The surface in question was a mostly helical patch on the GTP pyrophosphokinase rsh from Vibrionaceae, where phenylalanines lay among acidic side chains, next to a glutamate-rich loop.

The target sequence was: MNSRYLAAQAFAKNRHGNQKYGEFPYSVHLDAVAKLAEPFGLDAMIVAQLHDIIEDTDTSFNELAECFGFTIADAVNYVTDVKLEDRAKRKLEINQRLAALNIEEEAARLALIVKVCDRLANVRSSSQSSPRHYKMYQNEHPAFKDAVYRPGLCDGLWKELNALIIGQPEAILCK

The starting design, a helical minibinder of 63 residues, was: MMLMKELVEAAANYGNLSKREREEVLDDLVKHYKAMPPREREKQDEGEFARAESTVLRWAASQ

This is the structural model for those sequences.
């Protein structure tokens, strides 16, 4: 168990405080994203733990750079939404930004890895428990894939994500 | 903005700096980082920037 990862996990848990993901502590979501990121290395797991910290807390880019280095901080910055009330406008802006990233830059590579991990975690969760959010992700998927997908990067995760997006939540009613 | 060689020296004493002084060193490191082309950011593993960054990271880890 790597001490840098444990530091990032603890840092994120502390900063998110009492924030919830559904009925669970937000750390449950962060841990799920980090688990999906594990095959891609320690830095991907660290970015996974930190990926919402600028967006949802008062943590700054400077503070992340001081604690975890500039590559980690830059990757988190790449996946941080702008402060706009309209979700569609926020997603348009970040998809344009992510579409421009080059995987030869390590921070960009980490951002794209963690972004698909985060989306897959959200789709897994919403497909089981939130038909409204699941439908939203289904609607967003073409633009998300156009922006984030890179051939050869996280292909297994993309296969699962594409399959879940195609799924029919109303078929679950047979249960 | 401090020259990079000045930043390396300041970062070597990072833990002995006041909070305000640490913020100034960090702000200047951020400026140098953002001035680099993205491709060069990966190639800084032996340079002055990487040495300054490493010293700051070691201090942060000890806190």
């Amino acid at each position: 168990m790597n001490s840098r990862y444990l530091a990032a996990q603890a840092f994120a848990k502390n900063r998110h405080g009492n924030q919830k993901y559904g009925e669970f502590p937000y750390s449950v979501h962060l841990d799920a994203v980090a688990k999906l990121a594990e095959p891609f290395g320690l830095d991907a797991m660290i970015v996974a733990q930190l990926h919402d910290i600028i967006e949802d807390t008062d943590t700054s880019f400077n503070e992340l750079a001081e604690c975890f280095g500039f590559t980690i901080a830059d990757a988190v910055n790449y996946v941080t939404d702008v402060k706009l009330e309209d979700r569609a406008k926020r997603k348009l802006e970040i998809n344009q930004r992510l579409a421009a990233l080059n995987i030869e830059e390590e921070a960009a590579r980490l951002a794209l890895i963690v972004k698909v991990c985060d989306r897959l975690a959200n789709v897994r969760s919403s497909s089981q428990s939130s038909p409204r959010h699941y439908k939203m992700y289904q609607n967003e998927h073409p633009a998300f894939k156009d922006a984030v997908y890179r051939p050869g990067l996280c292909d297994g995760l993309w296969k699962e994500l594409n399959a879940l997006i195609i799924g029919q939540p109303e078929a679950i009613l047979c249960k | 903005m401090m020259l990079m060689k000045e930043l390396v020296e300041a970062a070597a004493n990072y833990g002995n700096l006041s909070k305000r002084e640490r913020e100034e060193v960090l702000d200047d490191l951020v400026k140098h980082y953002k001035a680099m082309p993205p491709r060069e950011r990966e190639k800084q593993d032996e340079g002055e920037f990487a040495r300054a960054e490493s010293t700051v990271l070691r201090w942060a880890a000890s806190q």

The binder's second and third helices covered the target from Phe61 to Asp74, and the loop between them faced the target's Glu104, Glu105 and Glu106. All structures and effects here were computed by modelling the interface, not measured.

## Mutant 1

The first edit to the binder, Phe49Val, was expected to hurt badly. Phe49, in the third helix, had rested against the target's Phe70, and with valine no reliable binding pose emerged. Valine was probably too short to replace the contact between the aromatic rings.

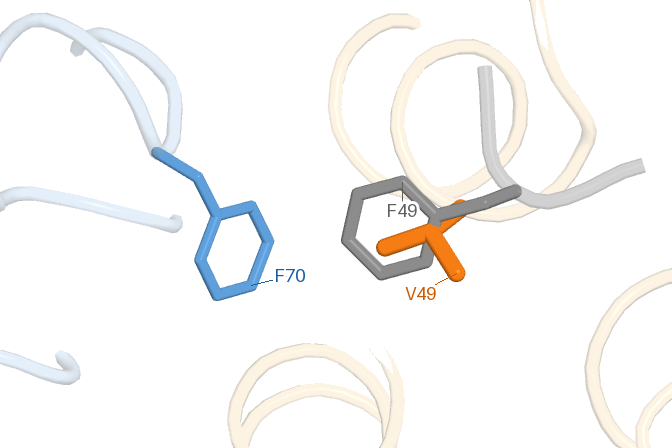
Phe49Val is laid onto the earlier pose, with the old side chain in gray, the new one in orange and the target's Phe70 in blue. Each close-up shows one of several predicted models, with close polar atoms joined by dashes; the text counts only contacts that most of the models share.

## Mutant 2

Val56Ile/Leu57Ile was expected to enhance affinity, and it became the baseline. In the third helix, position 56 stayed against the target's Glu66, while position 57 added the target's Cys67 to its contacts with Phe68 and Gly69.

Elsewhere, binder Glu23 gained a hydrogen bond to target Asn62, and binder Glu53 and Ala60 met target Gly69 and Glu66, respectively, although binder Glu42 left target Glu105. The isoleucines may have seated the helix more snugly, but neither could be credited alone.

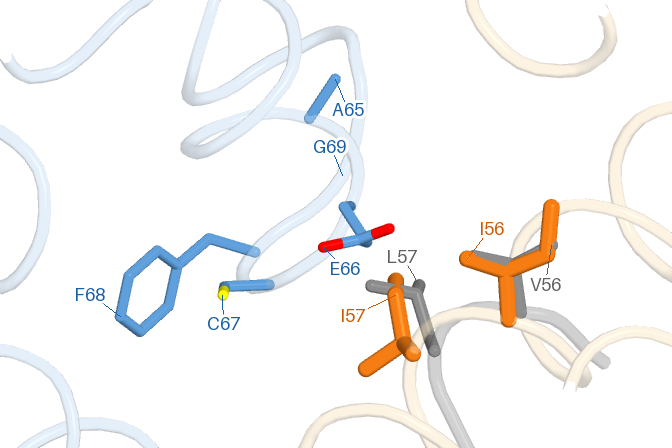
Val56Ile/Leu57Ile is shown beside the target's Ala65 through Gly69.

## Mutant 3

Asp27Ser/Glu53Thr was expected to reduce affinity sharply. Serine, in the second helix, lost the aspartate's hydrogen bond to target Asn62. Threonine still touched target Phe70 but no longer bonded to its backbone or reached Gly69. Salt bridges to the target's Asp74 and Glu105 also disappeared, suggesting that the shorter side chains loosened the wider interface.

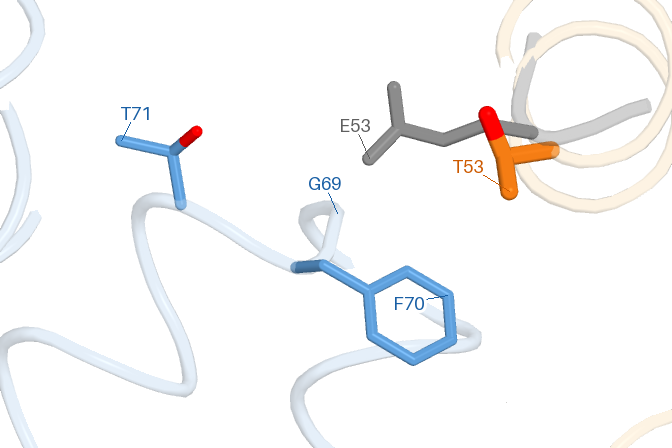
Glu53Thr appears with the target's Gly69, Phe70 and Thr71.

## Mutant 4

Glu42Gly was expected to help, and it joined the isoleucines in the baseline. This loop glutamate had only grazed the target's Glu104 and Glu106. Glycine brushed target Thr71 instead, and binder Tyr33 gained packing and a hydrogen bond with that threonine. Removing a negative charge near an acidic surface, or freeing the loop backbone, could explain the gain.

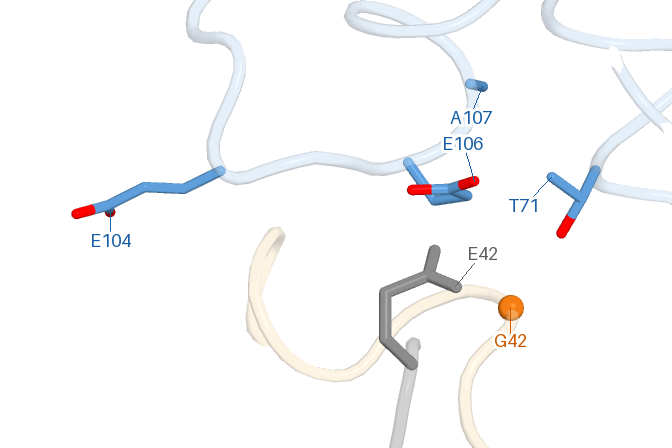
Glu42Gly is shown among the target's Thr71, Glu104, Glu106 and Ala107.

## Mutant 5

With Asp27Arg/Gly42Ser, a large drop in affinity was expected. Asp27 had hydrogen-bonded to target Asn62 and Gly42 had skimmed target Thr71, but the mutant could not be placed with confidence. Arginine may have been too long for that bond, or serine may have restricted the loop.

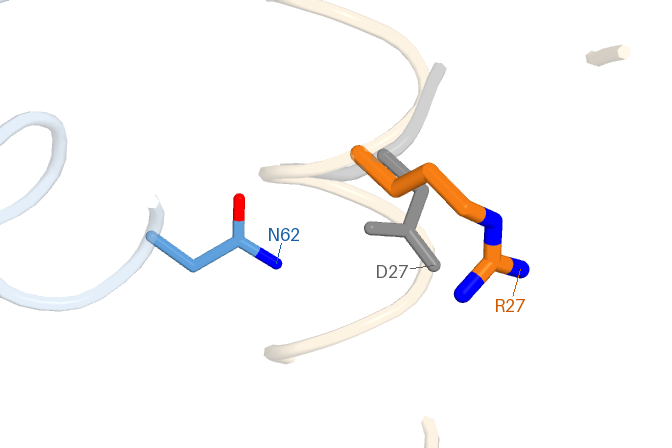
Asp27Arg is overlaid on the earlier pose beside the target's Asn62.

## Mutant 6

Ile56Asn was expected to hurt severely. Isoleucine had leaned on the target's Glu66, and asparagine left the pose uncertain. Even glutamate has a nonpolar stretch below its charged tip, which a small polar amide would probably cover poorly.

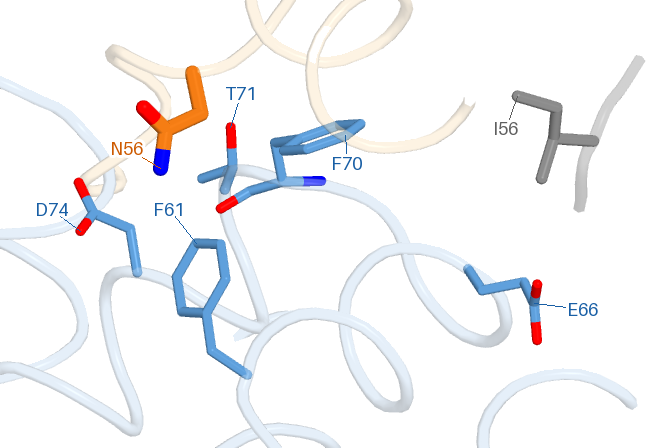
Ile56Asn is set on the earlier pose with target residues including Glu66 and Phe70.

## Mutant 7

Tyr33His/Ile57Arg was expected to reduce affinity greatly. Tyr33, in the second helix, had lain across the target's Phe70, Thr71 and Asp74, while Ile57 covered its Cys67 through Gly69. No dependable pose remained. Either histidine's shorter reach or arginine's charge at a packing position could have been responsible.

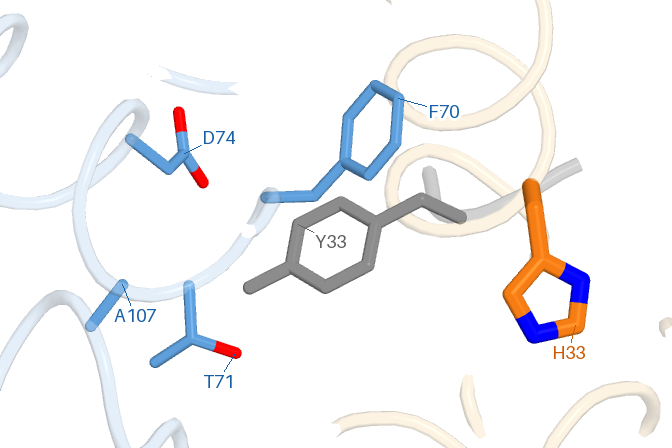
Tyr33His is overlaid on the earlier pose near the target's Phe70, Thr71 and Asp74.

## Mutant 8

For Arg22Lys/Phe49His, the expected harm was large, and the binder's placement was unresolved. Arg22 had made only glancing contact with target Glu66, and lysine kept its charge. That made the more polar ring facing target Phe70 the likelier cause, though it was not tested alone.

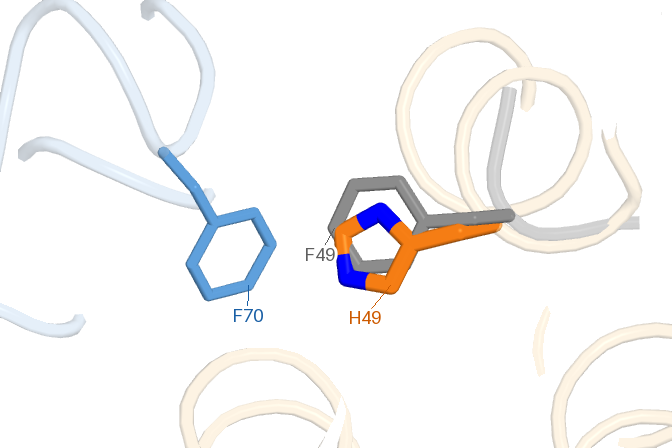
Phe49His is laid onto the earlier pose next to the target's Phe70.

## Mutant 9

Lys34Ser was expected to hurt substantially. From the second helix, lysine had formed a salt bridge with the target's Asp74, and serine gave no convincing complex. The position seemed to need a long, positively charged side chain.

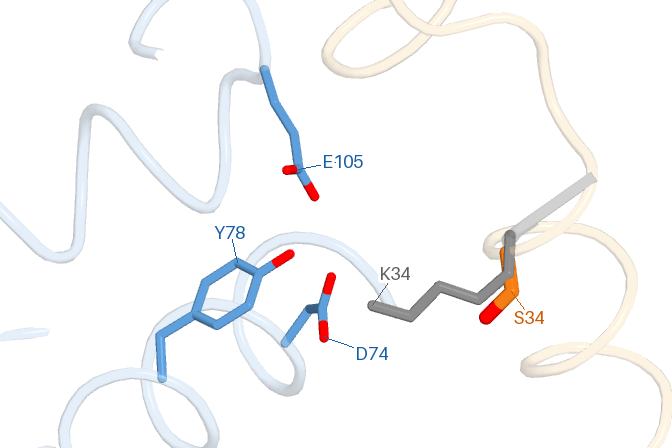
Lys34Ser is superimposed on the earlier pose with the target's Asp74, Tyr78 and Glu105.

## Mutant 10

Ile56Tyr was expected to reduce affinity steeply. Where isoleucine had fitted against target Glu66, tyrosine yielded no trustworthy pose. Together with the asparagine result, this suggested a space suited to a nonpolar side chain of moderate size.

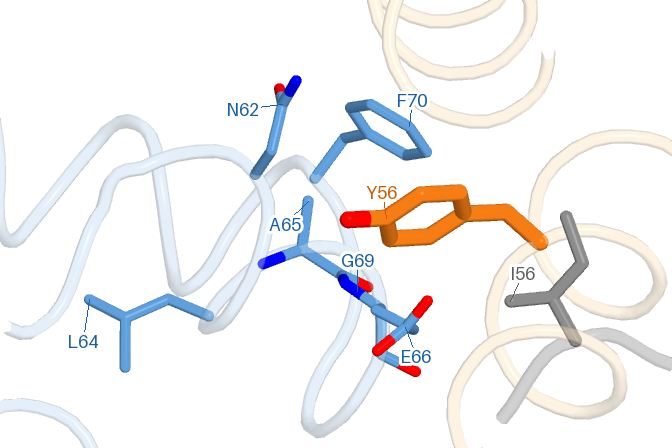
Ile56Tyr is placed on the earlier pose near the target's Ala65, Glu66 and Phe70.

## Mutant 11

Glu23Arg/Pro38Asn was expected to hurt. At position 23, in the second helix, a hydrogen bond to target Asn62 dwindled to a faint touch. In the loop, asparagine kept proline's contact with target Glu105. Binder Arg41 and Lys43 gained packing on the target's acidic loop, but this apparently did not offset the losses, which included binder Tyr33's hydrogen bond to target Thr71.

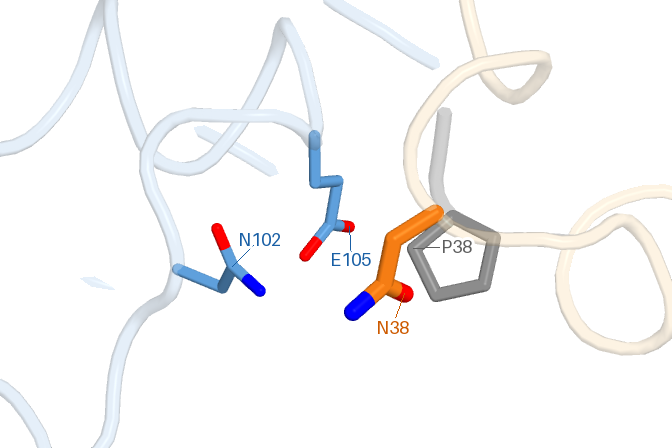
Pro38Asn appears beside the target's Asn102 and Glu105.

## Mutant 12

Tyr33Gln/Ala60Lys brought a major reduction in expected affinity, with no clear pose. Glutamine removed the ring that had covered target Phe70, while lysine put a long chain where alanine had nestled against target Glu66 and Cys67. Lost packing and crowding were both plausible causes.

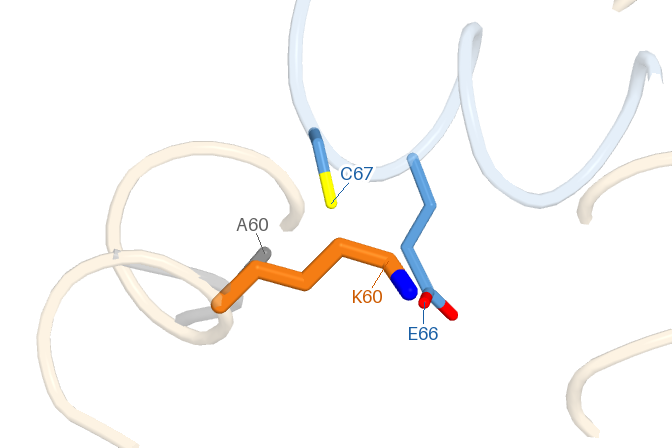
Ala60Lys is overlaid on the earlier pose by the target's Glu66 and Cys67.

## Mutant 13

Phe49Met was expected to reduce affinity. Methionine preserved the contact with target Phe70, although binder Tyr33 stopped packing against target Thr71. A long nonpolar chain seemed a partial substitute for phenylalanine, retaining a pose where the valine and histidine mutants had not.

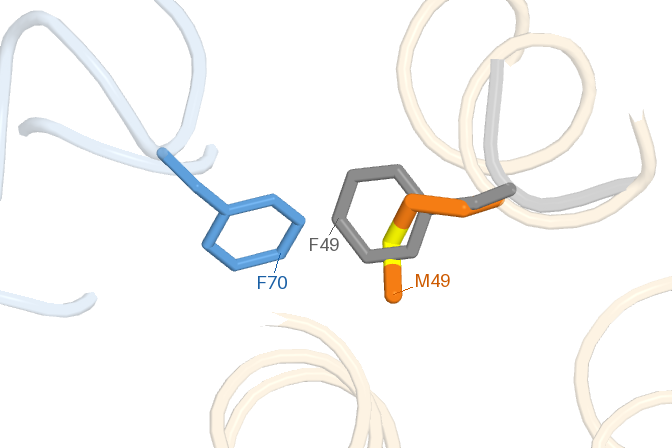
Phe49Met is shown with the target's Phe70.

## Mutant 14

Tyr33Leu/Glu53Gln was expected to hurt greatly, and the complex became uncertain. Leucine could not reproduce tyrosine's hydrogen bond to target Thr71, and glutamine may have altered the bond that Glu53 had made to the backbone of target Phe70. Their effects could not be separated.

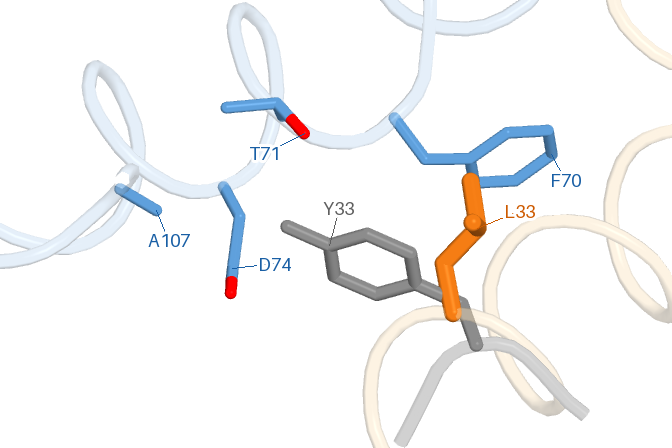
Tyr33Leu is set on the earlier pose beside the target's Phe70, Thr71 and Asp74.

## Mutant 15

Lys34Arg/Arg39Glu was expected to leave affinity about unchanged, so the baseline stayed. Arginine at 34 preserved the salt bridge to target Asp74. In the loop, position 39 still lay against target Glu104 but traded a salt bridge for neighboring like charges. The contacts did not explain why this cost so little.

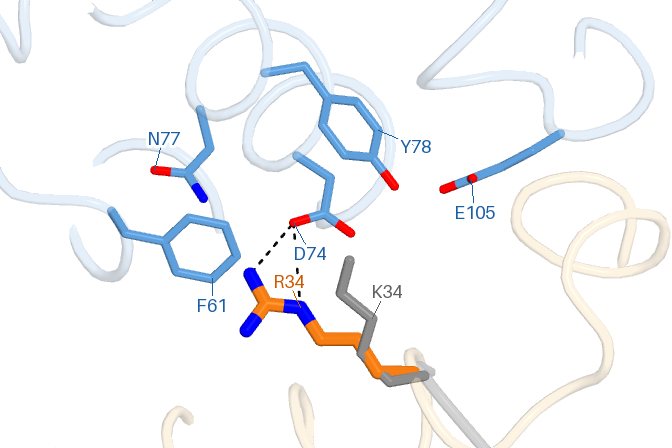
Lys34Arg appears with target residues including Phe61, Asp74 and Tyr78.

## Mutant 16

From Tyr33Lys/Trp59Pro, severe harm was expected, and no credible pose emerged. The edits removed aromatic rings that had met the target's Phe70 and Glu66, respectively. Proline, which lacks a backbone hydrogen-bond donor, may also have distorted the end of the third helix.

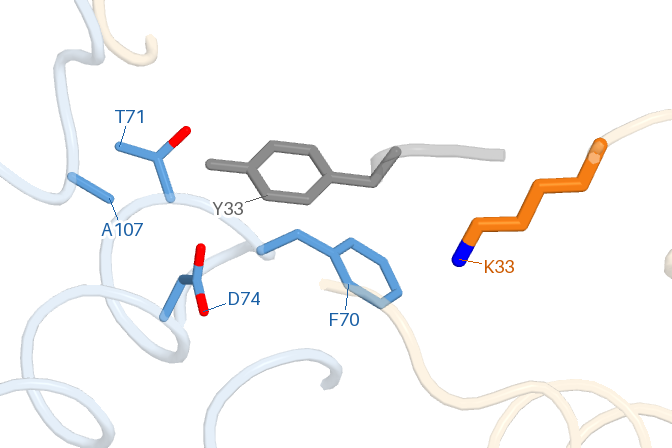
Tyr33Lys is superimposed on the earlier pose near the target's Phe70, Thr71 and Asp74.

## Mutant 17

Glu23Tyr/Ile57Lys was expected to reduce affinity drastically. Glu23 had bonded to target Asn62 and Ile57 had covered target Cys67 through Gly69, but the mutant had no reliable placement. As with arginine, a charge at 57 may have suited that surface poorly, though both came with another edit.

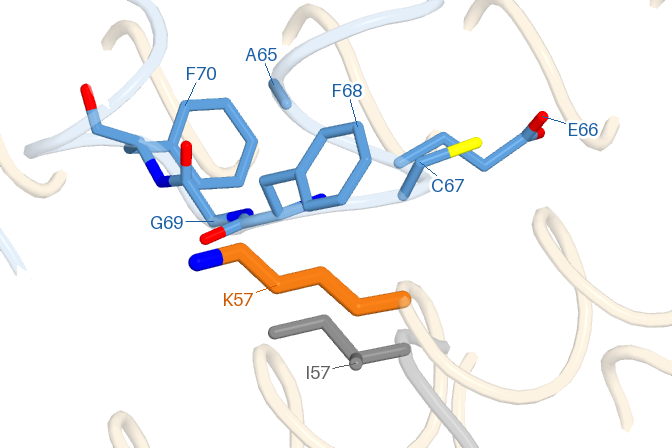
Ile57Lys is laid onto the earlier pose along the target's Ala65 through Phe70.

## Mutant 18

Arg39Tyr/Gly42Gln was expected to hurt. Tyrosine gave up the salt bridge to target Glu104 and found no lasting contact, while glutamine reached target Glu106. Binder Tyr33 left target Thr71 and hydrogen-bonded to target Asp74 instead. This reversed the gain seen with glycine, suggesting that a larger residue at 42 disfavored the threonine contact.

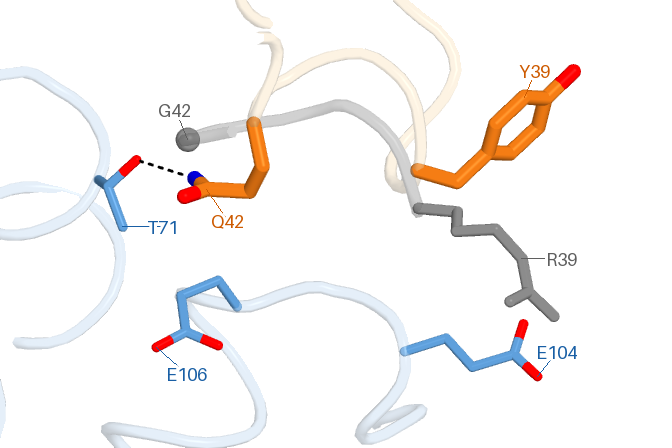
Arg39Tyr/Gly42Gln is shown with the target's Thr71, Glu104 and Glu106.

## The final design

The best design was mutant 4, carrying Glu42Gly/Val56Ile/Leu57Ile. Its interface was predicted with confidence, and together its edits were expected to enhance affinity greatly over the start.

Its sequence was: MMLMKELVEAAANYGNLSKREREEVLDDLVKHYKAMPPRERGKQDEGEFARAESTIIRWAASQ

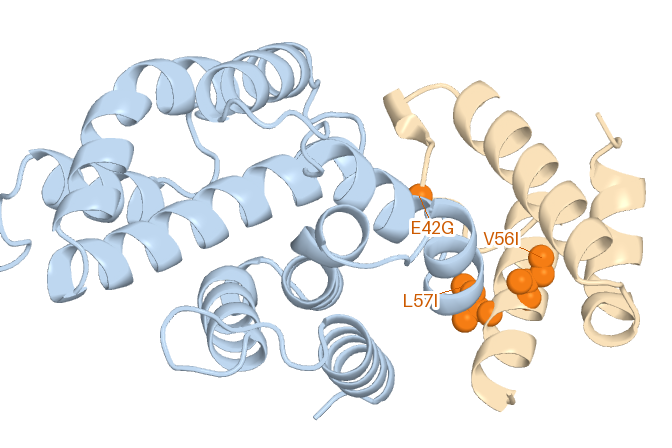
The whole final complex shows the target in pale blue, the binder in pale orange and the side chains changed from the start as orange spheres.

So what did this target want? At the center, the predictions favored aromatic packing around its Phe70, supplied by binder Phe49 and probably Tyr33, whose replacements all fared badly but were never tested alone. Along the target's Glu66 through Gly69, they favored medium-sized nonpolar side chains, with isoleucine at binder positions 56 and 57.

Around that core, they favored lysine or arginine at binder position 34, opposite target Asp74, and glycine at binder position 42. Paired edits gave more tentative support to binder Glu23 and Asp27 facing target Asn62, and to binder Glu53 at the backbone of target Phe70.

The predictions argued against small or polar residues at binder position 49, polar or bulky ones at 56, and a short neutral one at 34. They also disfavored glutamate at 42, beside the target's acidic loop, and, less certainly, a positive charge at 57.